# A nanobody interface with a bacterial DUF433 domain-containing protein

Target, a DUF433 domain-containing protein: MTIKWVKSDPLVMNGEPFVYGTRLTVRRLLELRASGYDVQRLMGEMPELRVVGIARAYEFAKENREHYADFFEASGELKGPGLTPAEAALV

Starting nanobody: QVQLQESGGGLVQSGGSLRLSCAASRNISSLNSMGWYRQAPGNQRELVASIISSGRTYYVDSVKGRFTISRDIAENTVYLQMNSLNPEDTAVYYCKGTRFGGYGTNSYWGKGTQVTVSS

Modelled complex:
């Protein structure tokens, strides 16, 4: 079993899913991504983030579209810059 | 386990209205999100509207201003009020609910209800 990077707890942040080991919710990461933050900027400004944690947060959003619907394009892709191929290879 | 059952579909003339209901077998306040999806023949299922536990709602652009999602906690029911219907709204409409738990997610789907809008 791999380490799970997204956690939810009804007693923590009103049950909003968040990245393990951080205070960053999946929704907050999606807000930043939609505003133009790429993975390099996220990790540079929030050193507790890892590429795998960001990737798993984005995958969690894709699996739970109705919860994060504002962050999707009509095409079904998440708004804003995703992982580059080099970044995806590290996950 | 949560079981979801849709009702309220049917045939309606263009410009008309319908209200879909999604009755849940368990308390819907325990669900982190609920949504309505639709699927027309030959197309993929698409999200139409959602409501999350905070009360935040979402609508796909093609239904904004015409459709309203709401929930009644006491009746364990989520509604989709559909006004100003046009033939492009014809589809099977599905209710979906989601509960987050620890590191996992549980999703529940209804069986669907047909909406047909005639010109």
């Amino acid at each position: 079993m791999t380490i799970k990077w997204v956690k939810s707890d009804p007693l923590v942040m009103n049950g909003e899913p968040f990245v393990y080991g951080t205070r960053l919710t999946v929704r907050r990461l999606l807000e930043l991504r939609a505003s133009g933050y790429d993975v390099q900027r996220l990790m540079g400004e929030m050193p507790e983030l890892r590429v795998v944690g960001i990737a798993r947060a984005y995958e969690f959003a894709k699996e739970n579209r109705e919860h994060y619907a504002d962050f999707f394009e009509a095409s079904g892709e998440l708004k804003g810059p995703g992982l580059t191929p080099a970044e995806a290879a590290l996950v | 386990q949560v079981q979801l059952q849709e009702s309220g579909g049917g045939l309606v003339q263009s410009g008309g209205s319908l209200r879909l209901s999604c009755a849940a077998s368990r308390n819907i306040s325990s669900l982190n999100s609920m949504g309505w999806y639709r699927q027309a023949p030959g197309n993929q299922r698409e999200l139409v509207a959602s409501i999350i536990s905070s009360g935040r709602t979402y609508y796909v652009d093609s239904v904004k201003g015409r459709f309203t999602i709401s929930r009644d906690i006491a009746e364990n029911t989520v509604y989709l009020q559909m006004n100003s219907l046009n033939p492009e709204d014809t589809a099977v409409y599905y209710c979906k609910g989601t509960r987050f738990g620890g590191y996992g997610t549980n999703s529940y789907w209804g069986k669907g209800t047909q909406v047909t809008v005639s010109s």

Residues are numbered sequentially along each chain, not by an antibody scheme. All structures and binding effects described here are computed predictions, and experiments could show otherwise.

The site on the target combines helical residues (Phe60, Glu63, Arg65, Glu66 and His67), adjoining loop residues (Asn64, Ala69 and Asp70) and loops nearer the N-terminus (Lys4 to Ser8, Pro10, Pro17 and Tyr20). The starting nanobody surrounds the target's Glu66 with its own Tyr37, Leu47, Ser50, Lys96 and Thr98, while CDR3 residues 100 to 103 extend toward the N-terminal loops. Each mutant is built on and compared with the template, the best design up to that point.

## CDR3 and the helical face

For Gly101Tyr with Thr105Val, the predicted outcome is a gain of affinity. Binder Thr105 only grazes the target's Phe60 and Asn64, whereas valine settles against Phe60. Tyr101, like the glycine, has little contact with target Ser8. A nonpolar group meeting an aromatic ring is the likelier source of the gain, though neither mutation is tested separately. Both enter the template.

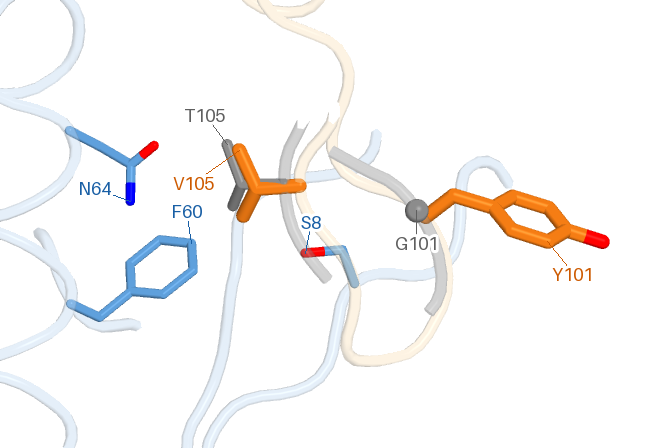
Thr105Val and Gly101Tyr near target Ser8, Phe60 and Asn64, with old side chains in gray, new ones in orange and target residues in blue. In every panel, a dashed line is a polar contact in that particular model; the text goes by what most predictions agree on, which may be fewer bonds.

With Ser30Ile and Ile52Ala, predicted affinity drops sharply, and no reliable binding arrangement emerges. In the template, Ser30 has no lasting contact and Ile52 rests on the target's His67. Alanine may be too short to cover that ring, although an effect of Ile30 on CDR1 cannot be excluded.

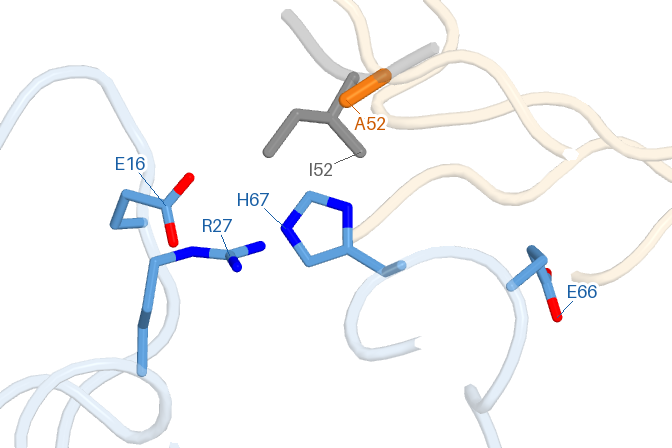
Ile52Ala with target Glu16, Arg27, Glu66 and His67.

The mutant with Thr98Lys and Tyr101Asp may well bind as tightly as the template, according to the prediction. Thr98 hydrogen-bonds to the target's Glu66; lysine forms a salt bridge there and hydrogen-bonds to Asn64 and the Glu63 backbone. Asp101 remains marginal to target Ser8. Elsewhere, binder Ser33, Ile52 and Tyr58 gain contacts, while Tyr37, Leu47 and Ser50 lose interactions with Glu66. These exchanges may cancel, or Asp101 may offset a benefit from lysine. The template is unchanged.

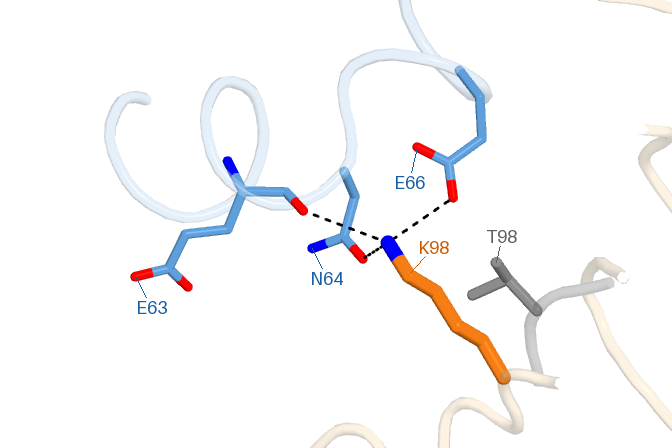
Thr98Lys with target Glu63, Asn64 and Glu66.

If the binder acquires Lys96Arg, Tyr101Gln and Val105Ser, the complex is expected to be less stable. Arg96 preserves the salt bridge to target Glu66, and Gln101 stays at the fringe of Ser8. The clearest difference is at 105, where serine gives up packing on the target's Phe60 for a hydrogen bond to Asn64. This suggests that nonpolar contact is worth more here.

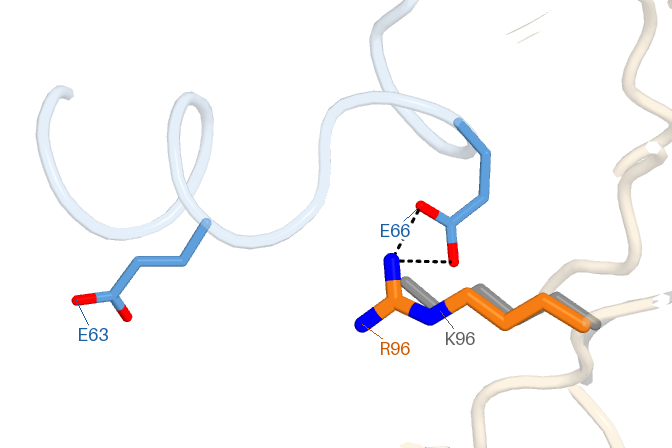
Lys96Arg with target Glu63 and Glu66.

## The CDR3 aromatics and the flanking CDRs

It seems from the prediction that Phe100Leu with Tyr103Phe binds far less strongly than the template. Phe100 lies among the target's Pro17, Phe60, Asn64 and His67, and leucine reaches only Pro17 and Phe60. Phe103 retains the tyrosine's contacts with target Lys4, Val6 and Lys7 and adds Tyr20. Incomplete filling at 100 is therefore the more plausible cause, though the missing hydroxyl at 103 could contribute.

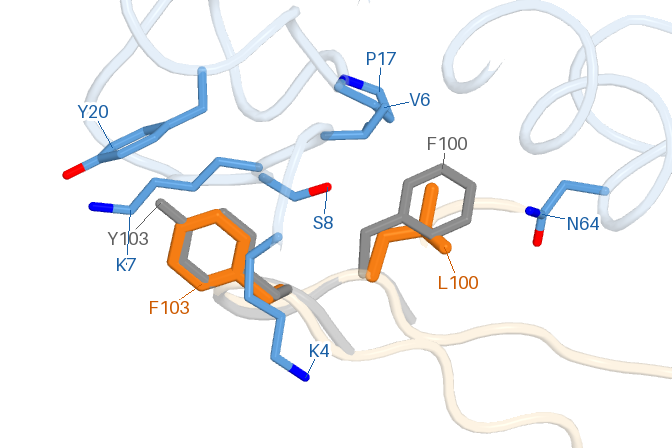
Tyr103Phe and Phe100Leu with target Lys4, Val6, Lys7, Ser8, Pro17, Tyr20 and Asn64.

The binder bearing Ser33Thr, Tyr58Thr and Gly102Ser is predicted to engage the target less tightly. Thr33 keeps serine's contact with target His67, adds a hydrogen bond to it and touches Glu66. Thr58 still meets target Ala69 and now hydrogen-bonds to Asp70, while Ser102 preserves the backbone bond to Ser8. However, binder Thr98 loses its bond to Glu66 and Tyr103 its contact with Val6. The new polar contacts apparently do not compensate for these shifts.

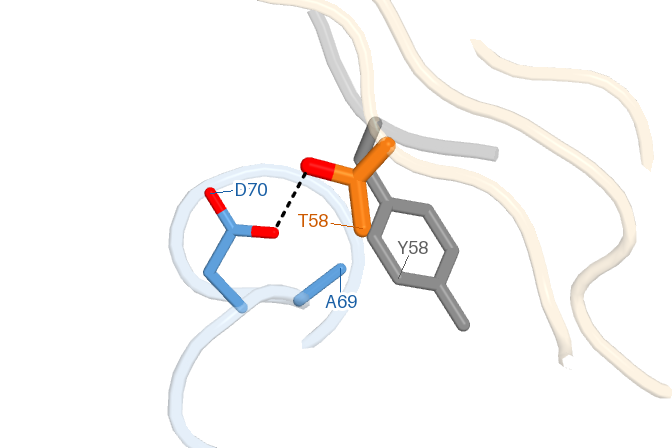
Tyr58Thr with target Ala69 and Asp70.

For Ser33Glu with Tyr101Lys, the predicted outcome is a large loss of affinity, with no dependable model of the complex. Ser33 normally sits against the target's His67, so glutamate would bring a longer, negative side chain close to the acidic Glu66. Repulsion is plausible, but Lys101 may share responsibility despite the tyrosine's faint contact with target Ser8.

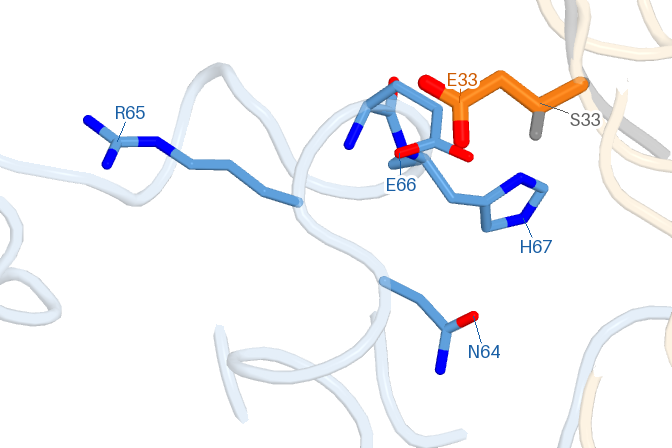
Ser33Glu, laid onto the template's pose, with target Asn64, Arg65, Glu66 and His67.

With Tyr58Thr, Phe100Thr and Tyr103His, predicted affinity falls steeply and the binder's placement becomes uncertain. Smaller, more polar residues replace the rings that cover the target's Ala69, its Pro17/Phe60 patch and its Lys4 to Lys7 stretch, respectively. Reduced packing is a reasonable explanation, but it cannot be assigned to one position.

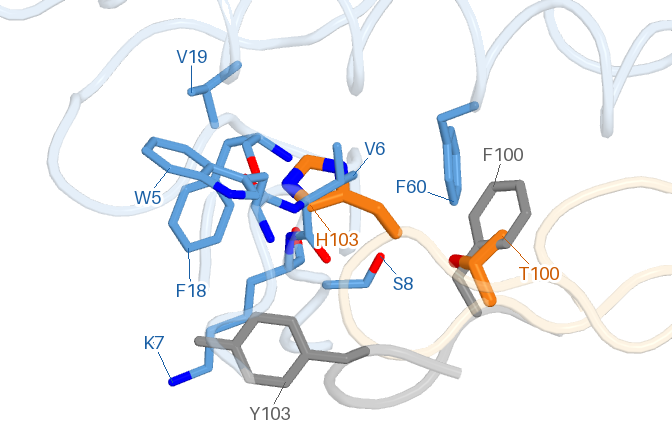
Tyr103His and Phe100Thr, laid onto the template's pose, with target Trp5, Val6, Lys7, Ser8, Phe18, Val19 and Phe60.

The mutant with Thr98Ser, Tyr103Trp and Gly104Ser may well bind more tightly than the template, the modelling indicates. Trp103 keeps the contacts with target Lys4, Val6 and Lys7 and extends to Trp5 and Tyr20. Ser98 maintains the hydrogen bond to Glu66, and residue 104 has no persistent contact before or after. The broad indole ring, well suited to lying along lysine side chains and other rings, probably supplies the gain. All three mutations are carried forward.

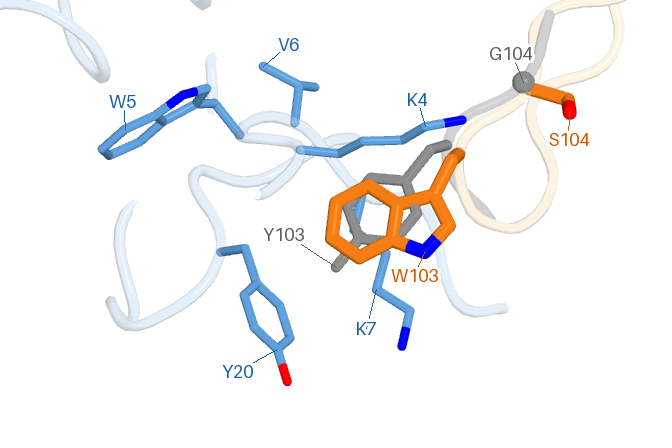
Tyr103Trp and Gly104Ser with target Lys4, Trp5, Val6, Lys7 and Tyr20.

Should the binder acquire Ser50Asn and Phe100Ile, the complex is expected to be much less stable; no convincing pose is found. Ser50 lies against the target's Glu66 and bonds to its backbone, where asparagine may be too bulky. Isoleucine is hydrophobic, but its branched shape may not span the surface from target Pro17 to His67 as the flat ring does.

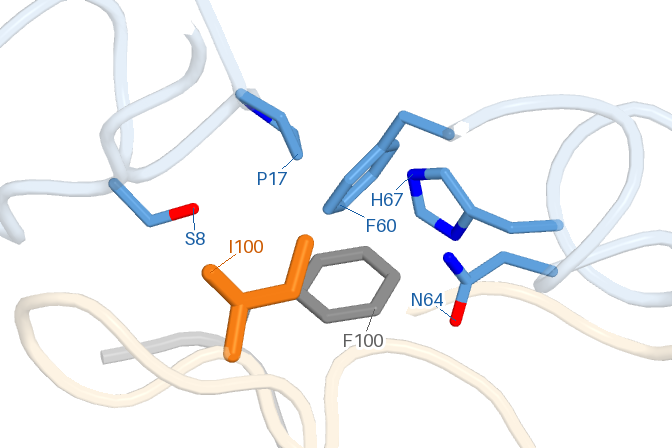
Phe100Ile, laid onto the template's pose, with target Ser8, Pro17, Phe60, Asn64 and His67.

Lys96Arg with Phe100Gln appears, in the prediction, to bind far less strongly, and its orientation is unresolved. Arginine at 96 retains the salt bridge to target Glu66 in an earlier mutant, so suspicion falls mainly on Gln100, which would set a polar amide against the target's nonpolar Pro17 and Phe60.

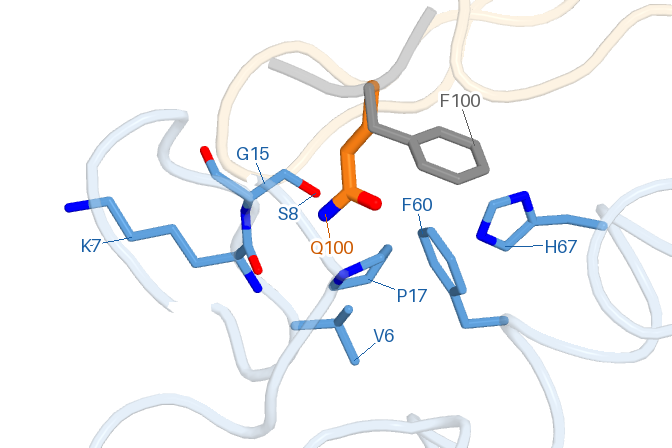
Phe100Gln, laid onto the template's pose, with target Val6, Lys7, Ser8, Gly15, Pro17, Phe60 and His67.

## Around target Glu66 and the N-terminal loops

The binder bearing Ser98Lys and Ser104Gly is predicted to engage the target more tightly than the template does. Lys98 replaces serine's hydrogen bond to target Glu66 with a salt bridge, and also bonds to Asn64 and the Glu63 backbone. The restored Gly104 makes a backbone hydrogen bond to target Val6, which serine lacks. Binder Ser33 gains a hydrogen bond to His67, Tyr58 gains one to Arg65, and Ile52 reaches Glu66, while framework Tyr37 and Leu47 lose contacts.

Lysine makes the same bonds alongside Asp101 without a net gain, so its benefit may depend on its neighbours, or Gly104 may account for the improvement. Both mutations join the template.

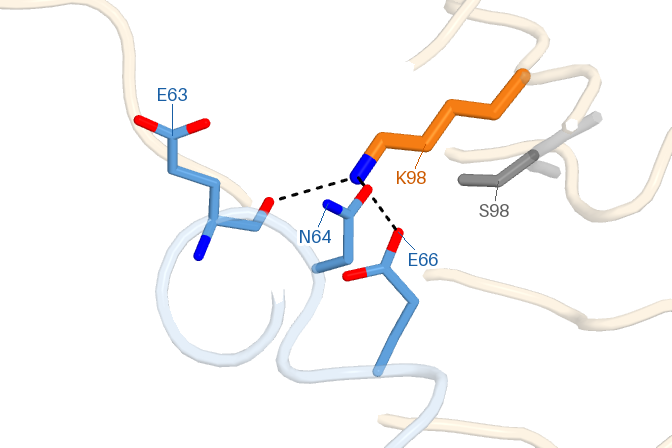
Ser98Lys with target Glu63, Asn64 and Glu66.

For Ser50Ile with Gly102Asp, the predicted outcome is a large loss of affinity, and the complex cannot be modelled with confidence. Isoleucine would press a bulky nonpolar group against the target's Glu66, where serine packs. Aspartate adds a side chain where glycine's backbone bonds to target Ser8. Either could crowd the interface.

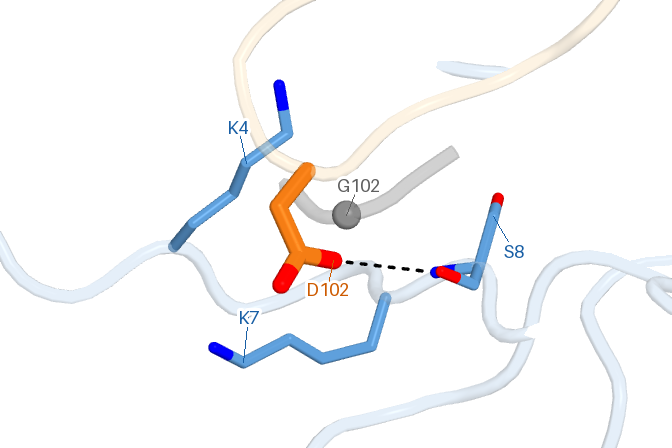
Gly102Asp with target Lys4, Lys7 and Ser8.

With Tyr101Lys and Gly102Val, predicted affinity goes down markedly. Tyr101 rests on the target's Pro10 in the current template, whereas lysine only brushes Ser8. Val102 contacts target Lys7 but forfeits the backbone bond to Ser8. Binder Phe100 also loses Asn64, Trp103 loses Trp5, and Gly104 loses its bond to Val6. A new hydrogen bond from binder Ser33 to Glu66 does not make up for what looks like a displaced CDR3.

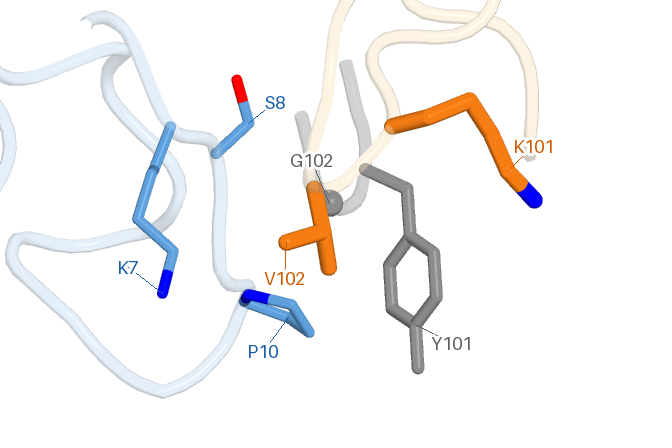
Gly102Val and Tyr101Lys with target Lys7, Ser8 and Pro10.

The mutant with Ser50Thr, Ile52Tyr and Lys98Leu may well bind much less tightly, by the same prediction. Leu98 touches the target's Glu66 but cannot supply lysine's salt bridge or hydrogen bonds. Thr50 makes only glancing contact with Glu66, and Tyr52 keeps His67 but loses Glu66. Binder Tyr58 leaves Arg65 and Glu66 and picks up Asp70. Although binder Lys96 gains a salt bridge to Glu66 and Asn32 bonds to the target's Gly15 backbone, the helical face appears less well matched.

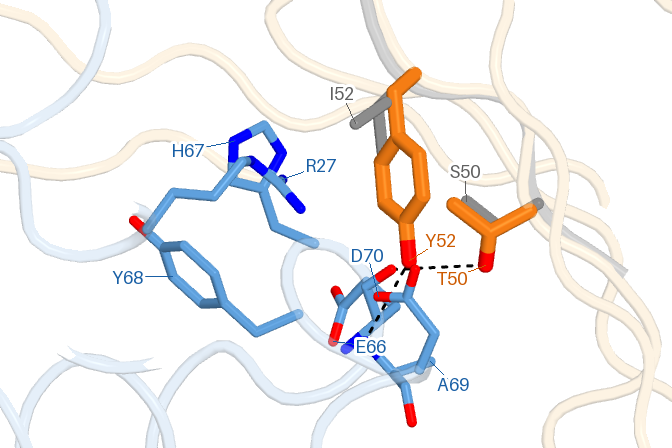
Ile52Tyr and Ser50Thr, with the old binder laid onto the new pose, near target Arg27, Glu66, His67, Tyr68, Ala69 and Asp70.

If the binder acquires Tyr58Leu, Phe100Tyr and Tyr101His, the complex is expected to be far less stable, and no pose is well supported. Leucine cannot reproduce Tyr58's hydrogen bond to target Arg65, and histidine offers a smaller ring to Pro10. Tyr100 stays aromatic, but its hydroxyl may not fit the patch around target Phe60. These effects cannot be separated.

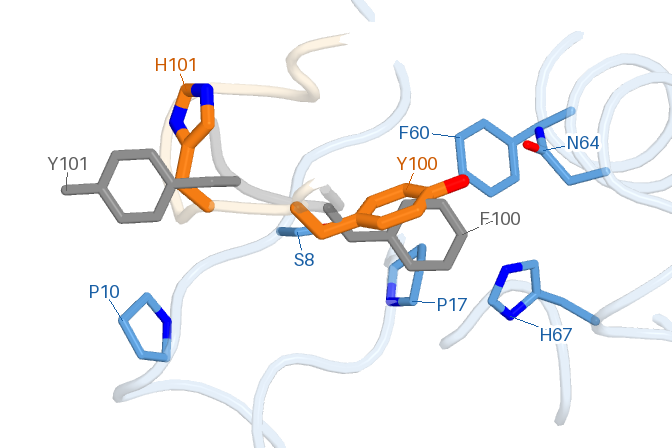
Phe100Tyr and Tyr101His, laid onto the template's pose, with target Ser8, Pro10, Pro17, Phe60, Asn64 and His67.

The prediction suggests that Phe100Val with Trp103Ala binds much less strongly, again without a defined arrangement. Valine is probably too short to bridge the target's Pro17, Phe60, Asn64 and His67, and alanine removes the ring that covers Lys4 to Lys7 and Tyr20.

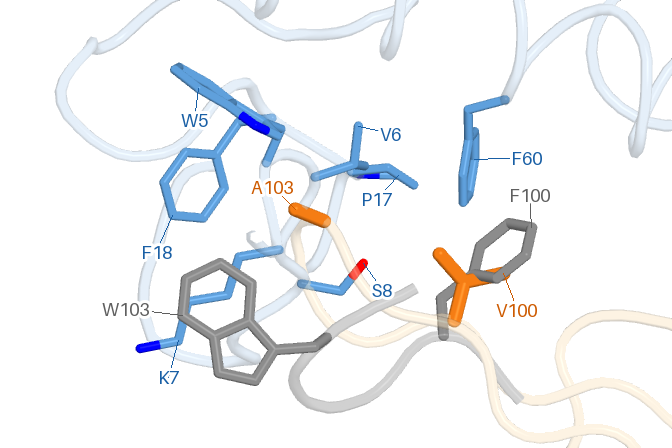
Trp103Ala and Phe100Val, laid onto the template's pose, with target Trp5, Val6, Lys7, Ser8, Pro17, Phe18 and Phe60.

## The whole interface

The best design is the template produced by Ser98Lys and Ser104Gly. It differs from the start by Thr98Lys, Gly101Tyr, Tyr103Trp and Thr105Val, all in CDR3, and is predicted to bind far better, with a confidently modelled interface.

Final nanobody: QVQLQESGGGLVQSGGSLRLSCAASRNISSLNSMGWYRQAPGNQRELVASIISSGRTYYVDSVKGRFTISRDIAENTVYLQMNSLNPEDTAVYYCKGKRFYGWGVNSYWGKGTQVTVSS

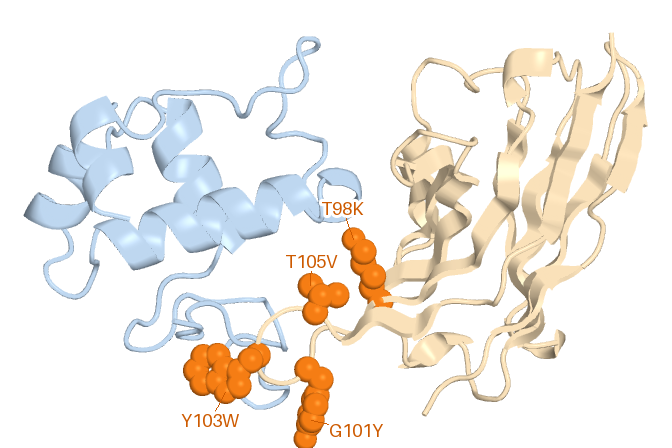
The final complex, with the target in pale blue, the binder in pale orange and side chains that differ from the start as orange spheres.

## What the target wants from a binder

The predictions favor a CDR3 that combines broad nonpolar contacts with close backbone pairing. Binder Phe100 spans the target's Pro17, Phe60, Asn64 and His67, Trp103 covers Lys4 to Lys7 and Tyr20, Val105 meets Phe60, and Tyr101 rests on Pro10. Glycines at 102 and 104 form backbone bonds to target Ser8 and Val6.

On the helical face, the favored design places Lys98 among the target's Glu63, Asn64 and Glu66. Small serines at 33 and 50 and the hydrophobic Ile52 fit around Glu66 and His67, Tyr58 hydrogen-bonds to Arg65, and Arg56 pairs with Asp70.

The predictions argue against replacing Phe100, even with leucine or tyrosine, and against adding a side chain at 102, shrinking the ring at 103, enlarging Ser50, or placing an acid at 33 or leucine at 98. Because every mutant combines mutations, these position-by-position preferences remain inferences.